# Tuning a helical minibinder against a Thermococcus pentapeptide repeat protein

The starting design is a 71-residue minibinder that lays its second and third helices against loops of a pentapeptide repeat-containing protein from an unclassified Thermococcus.

Target sequence: MRCTYEYRHSLKECPREAIEGLPYCLFHLPDGGKDFSGGENLSGEDLEEAYLSEANLNNANLSEANLRHADLSDSNLDGGADLSWAILMGADLSGASARKTDFTRANLEEADLSGLR

Starting binder: NAALDALKEILREEAEEIDDADDFMTAYNQQLISAVQDGDLPSSSSVQEFFSAYREARERVLEREERRRRQ

On the binder's helix 2, Asp22, Asp23 and Thr26 gather around the target's Arg105, Asn29 and Gln37 hydrogen-bond to target backbone, and Leu32, Ile33 and Val36 cover a hydrophobic patch. From helix 3, Phe51 and Tyr54 reach the target's Glu109.

All structures and outcomes here are computed, with no experiment behind them. Each step is compared with the parent sequence, the best design up to that point. Mutations are always in the binder, and residues numbered 85 or higher belong to the target.

## Step 1: D22A, N29Y, I33V and R55Q

Asp22 makes a backbone hydrogen bond with the target's Arg105, and Asn29 bonds to the backbone of Phe103 and Ala106. Ile33 rests on Phe103, Leu108, Leu113 and Leu116, while Arg55 grazes Glu109.

The mutant complex is likely far looser than the parent's, and it has no reliable pose. Tyrosine may be too large for position 29, but the mutations cannot be separated here.

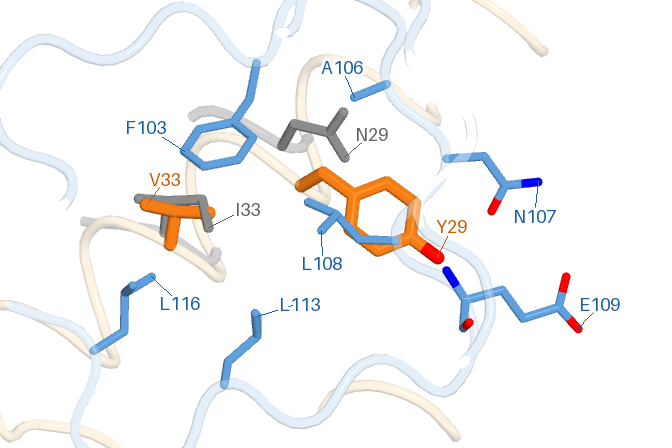
N29Y and I33V near the target's Phe103, Ala106 and Leu108, with old side chains in gray, new ones in orange and target residues in blue. Only one of the repeated predictions is pictured each time, with dashes for its possible hydrogen bonds; the text follows the consensus of the predictions, so the two can differ.

## Step 2: D22A

This time only Asp22, with its backbone bond to the target's Arg105, changes.

Predicted binding holds, and the parent stays. Ala22 only brushes Arg105, so the aspartate seems dispensable here.

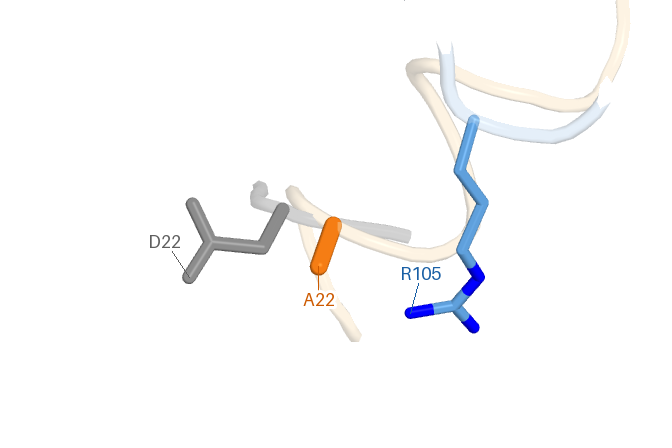
D22A beside the target's Arg105.

## Step 3: Q30M, L32I, I33H and V36I

Gln30 skims the target's Thr101, Phe103 and Thr104. Leu32 and Val36 lean on Leu113, and Ile33 sits in the hydrophobic patch.

These mutations render the binder far less potent in the prediction, with no dependable placement. A polar histidine among greasy side chains is one plausible cause.

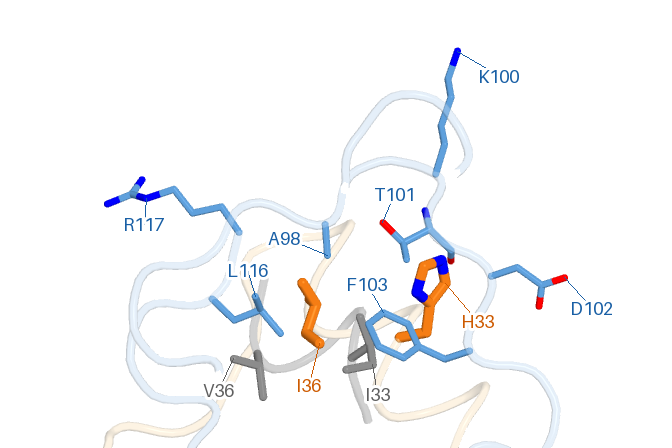
I33H and V36I near the target's Phe103, Leu116 and Arg117.

## Step 4: D23E, V47G and F51L

Asp23 forms a salt bridge with the target's Arg105, Val47 just reaches Leu113, and Phe51 lies against Leu108 and Glu109.

Relative to the parent, expected affinity is lowered. The pose is too uncertain to explain why, though glycine at 47 could weaken helix 3.

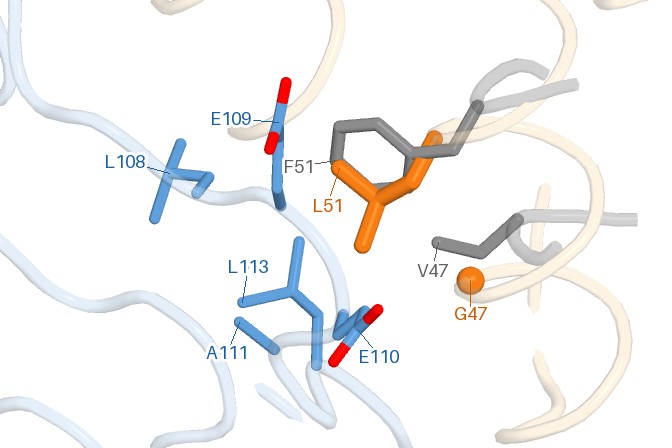
F51L and V47G near the target's Leu108, Glu109 and Leu113.

## Step 5: V47Q

Val47, on helix 3, makes only glancing contact with the target's Leu113.

V47Q is likely beneficial for binding, and it joins the parent sequence. Gln47 rests against Leu113 and hydrogen-bonds to its backbone, probably because glutamine has the reach and polar tip that valine lacks. Elsewhere, Asp22 settles against Arg105, and Thr26 gains contact with Thr104 and a bond to the Arg105 backbone. Ile33 and Phe51 slip off Leu108.

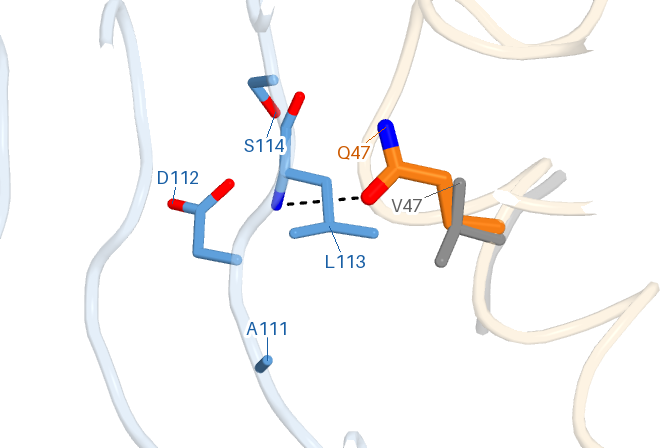
V47Q beside the target's Asp112, Leu113 and Ser114.

## Step 6: D22L

Asp22 now lies against the target's Arg105.

With leucine there, the complex is likely much looser, and no convincing pose emerges. Since alanine is tolerated, the trouble is probably leucine's greasy bulk beside a charged group, more than the missing acid.

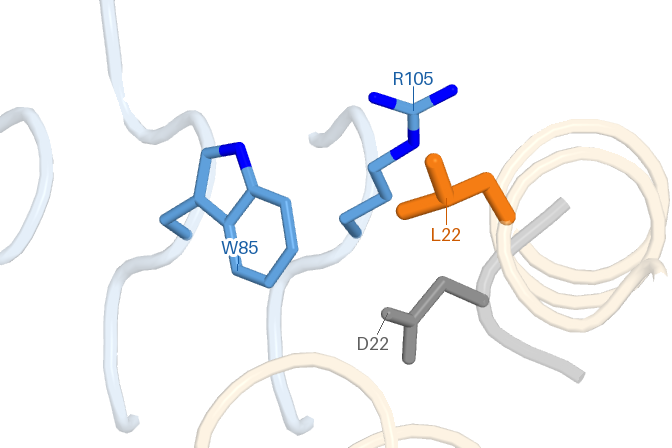
D22L near the target's Trp85 and Arg105.

## Step 7: N29L

Asn29 hydrogen-bonds to the target backbone at Phe103 and Ala106 and touches Leu108.

Predicted binding worsens sharply, and the binder finds no settled position. Leucine is similar in size to asparagine but its side chain cannot hydrogen-bond, which suggests those bonds anchor the helix.

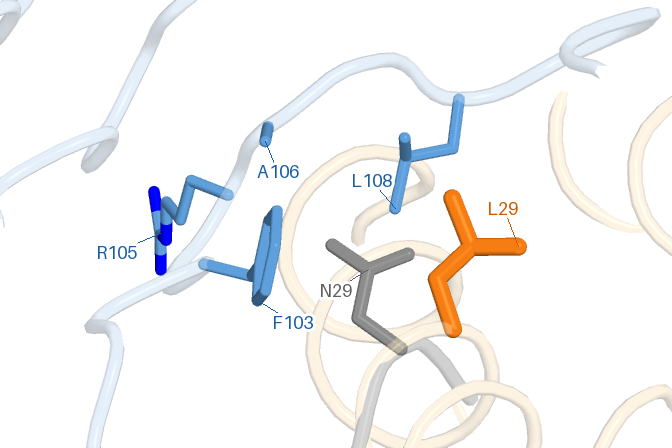
N29L among the target's Phe103, Ala106 and Leu108.

## Step 8: I33V

Ile33 contacts the target's Phe103 and Leu116.

I33V leaves the modelled binder neither more nor less potent, so the parent keeps isoleucine. Val33 reaches the same residues, and the extra carbon seems unnecessary. With D22A also neutral alone, suspicion for step 1 leans toward N29Y.

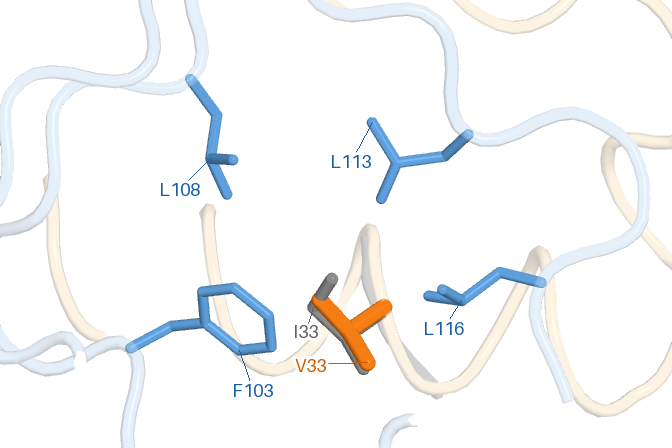
I33V facing the target's Phe103 and Leu116.

## Step 9: N29G, L32S and Q47Y

Asn29 holds the target backbone at Phe103 and Ala106, Leu32 covers Leu108 and Leu113, and Gln47 bonds to the Leu113 backbone.

Taken together, these mutations lower the computed affinity. Gly29 and Ser32 hardly reach the target, while Tyr47 stays against Leu113 but bonds to the Ala111 backbone instead. Met25 picks up Asn107 and Glu109, and Thr26 loses its hydrogen bond. The new contacts apparently cannot repay what is lost.

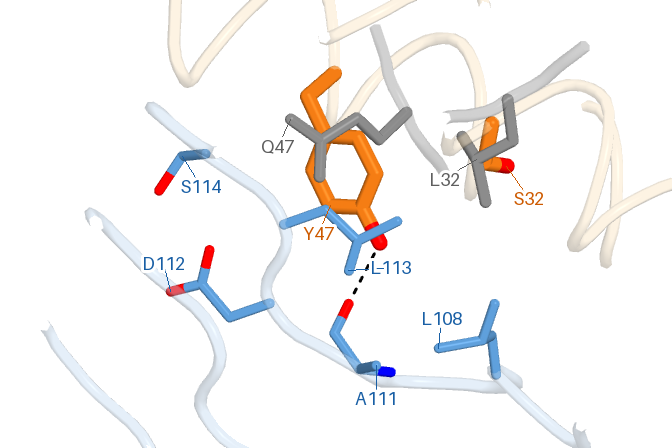
Q47Y and L32S near the target's Leu108, Ala111 and Leu113.

## Step 10: S44K

Ser44, on helix 3, is just within reach of the target's Ser114.

S44K is predicted to help binding and is carried forward. Lys44 lies against Asp112. No salt bridge appears, but a long, positive side chain plausibly suits that acidic neighbor.

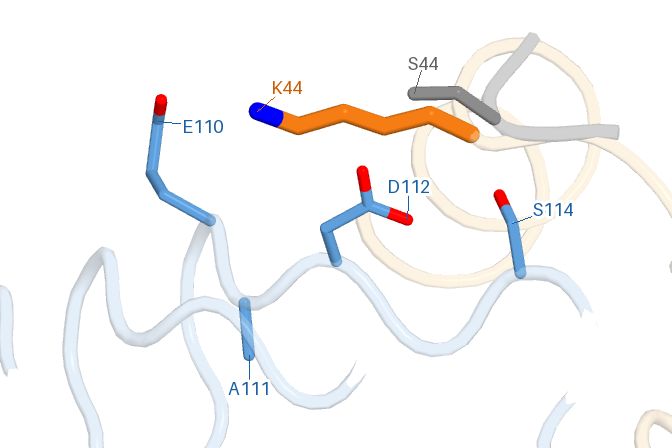
S44K near the target's Asp112 and Ser114.

## Step 11: D20E, N29D, L32M and F51L

Asp20, in a binder loop, grazes the target's Arg105. Asn29 bonds to Phe103 and Ala106, Leu32 covers Leu108 and Leu113, and Phe51 touches Glu109.

This complex is likely far looser than the parent's, with no trustworthy pose. N29D is a suspect, because aspartate keeps asparagine's shape but cannot donate a hydrogen bond to a backbone carbonyl.

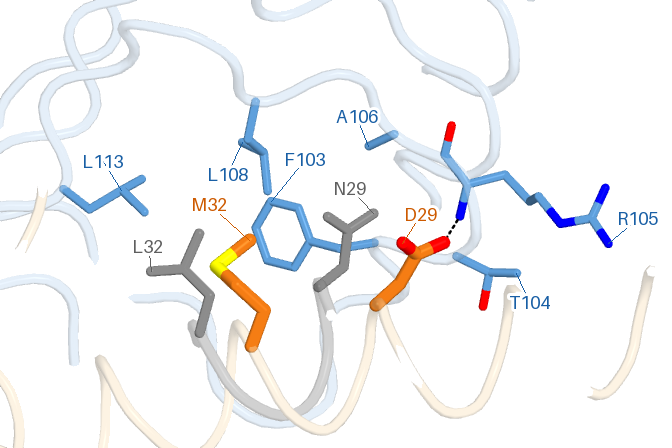
N29D and L32M near the target's Phe103, Ala106, Leu108 and Leu113.

## Step 12: E16A, Q30T, Q37K and F51G

Glu16 and Gln30 have no lasting target contact. Gln37 bonds to the backbone of the target's Ala98 and Arg117, and Phe51 touches Glu109.

Predicted binding improves, and all four mutations enter the parent sequence. Lys37 keeps the backbone bonds and adds contact with Leu116, while Ala16, Thr30 and Gly51 stay clear of the target. Lysine's long chain and donor tip may suit the site, though no mutation can be credited alone. The ring at 51 appears expendable.

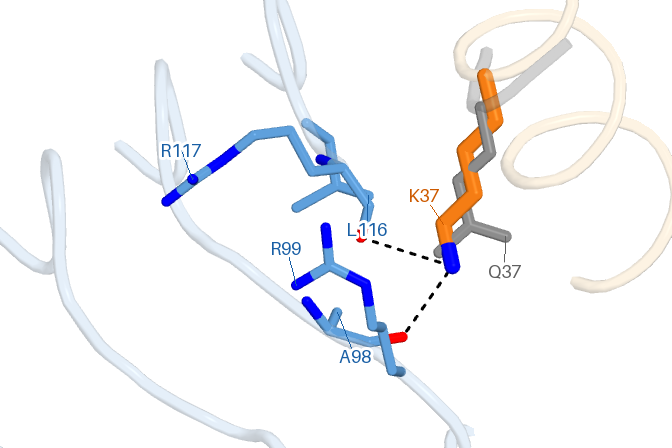
Q37K beside the target's Ala98, Leu116 and Arg117.

## Step 13: D22N, N29D and K37A

Asp22 sits against the target's Trp85 and Arg105. Asn29 and Lys37 both hydrogen-bond to target backbone.

The trio is expected to render the binder far less potent. Asn22 keeps its neighbors and Met25 gains Ala106, but Asp29 retains only its contact with Leu108, and Ala37 loses touch altogether. Losing the backbone bonds at both positions is the likely cause.

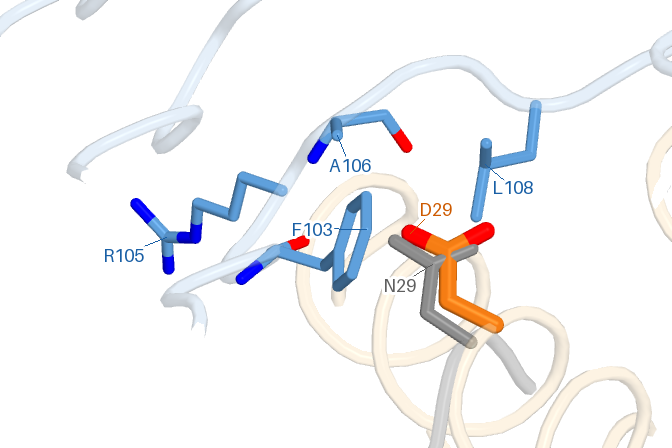
N29D near the target's Phe103, Ala106 and Leu108.

## Step 14: M25F, K37V and Y54K

Met25 leans on the target's Arg105, Lys37 bonds to Ala98 and Arg117, and Tyr54 skims Glu109.

Against the parent, modelled affinity drops steeply and the pose becomes unreliable. Valine, like alanine, cannot supply the bonds from position 37, although the other mutations may contribute.

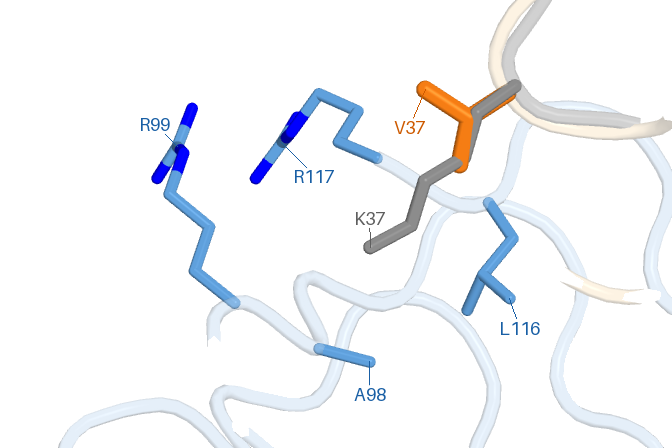
K37V near the target's Ala98, Leu116 and Arg117.

## Step 15: D22L

D22L returns on the updated parent, where Asp22 touches the target's Trp85 as well as Arg105.

It is likely very detrimental to binding, again without a credible pose. Even with tryptophan nearby, leucine seems a poor fit.

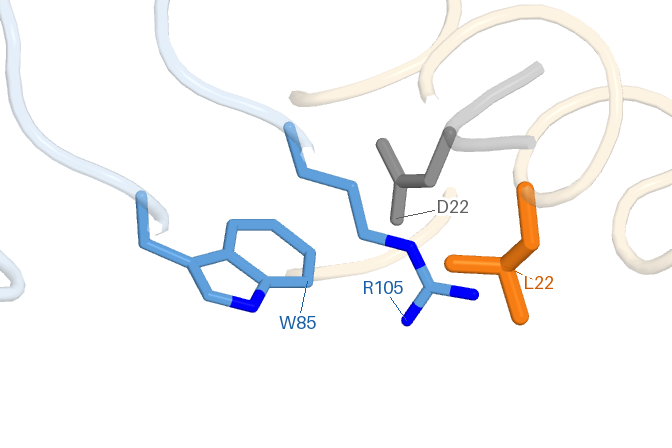
D22L alongside the target's Trp85 and Arg105.

## Step 16: M25I, S34D and E65D

Met25 rests on the target's Arg105, while Ser34 and Glu65 make no consistent contact.

The resulting complex is likely tighter, and all three mutations are kept. Ile25 still rests on Arg105, and neither aspartate engages the target, so the contacts do not explain the gain.

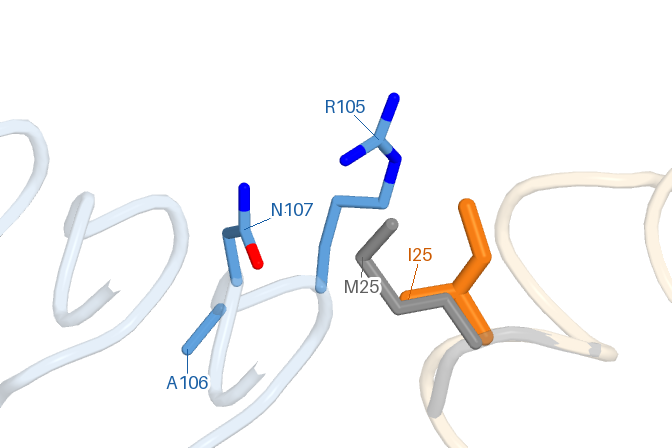
M25I near the target's Arg105, Ala106 and Asn107.

## The final design

The best design comes from step 16 and carries E16A, M25I, Q30T, S34D, Q37K, S44K, V47Q, F51G and E65D.

Final binder: NAALDALKEILREEAAEIDDADDFITAYNTQLIDAVKDGDLPSKSSQQEFGSAYREARERVLERDERRRRQ

It is predicted to bind far better than the start, with a confidently modelled interface. That interface includes salt bridges from Asp22 to the target's Arg105 and from Arg58 to Glu109.

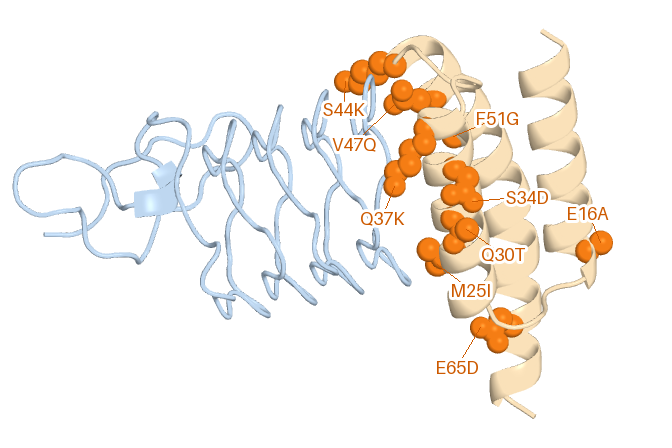
The final complex, with the target in pale blue, the binder in pale orange and side chains that differ from the start as orange spheres.

## What this target wants

Above all, the predictions favor side chains that hydrogen-bond to the target's exposed loop backbone. That means asparagine at binder position 29 for Phe103 and Ala106, lysine or glutamine at 37 for Ala98 and Arg117, and glutamine at 47 for Leu113. Thr26 adds a bond to the Arg105 backbone.

Between these anchors, the favored designs keep aliphatic residues at 32, 33 and 36 over the target's Phe103, Leu108, Leu113 and Leu116, with valine serving as well as isoleucine at 33. At the edges, they place lysine at 44 beside Asp112 and a compact residue, aspartate or alanine, at 22 beside Arg105.

The clearest things to avoid are leucine at 22 and at 29. Every other replacement of Asn29, small nonpolar residues at 37, and polar residues at 32 or 33 also come with weaker predicted binding, though these appear only in combination with other mutations.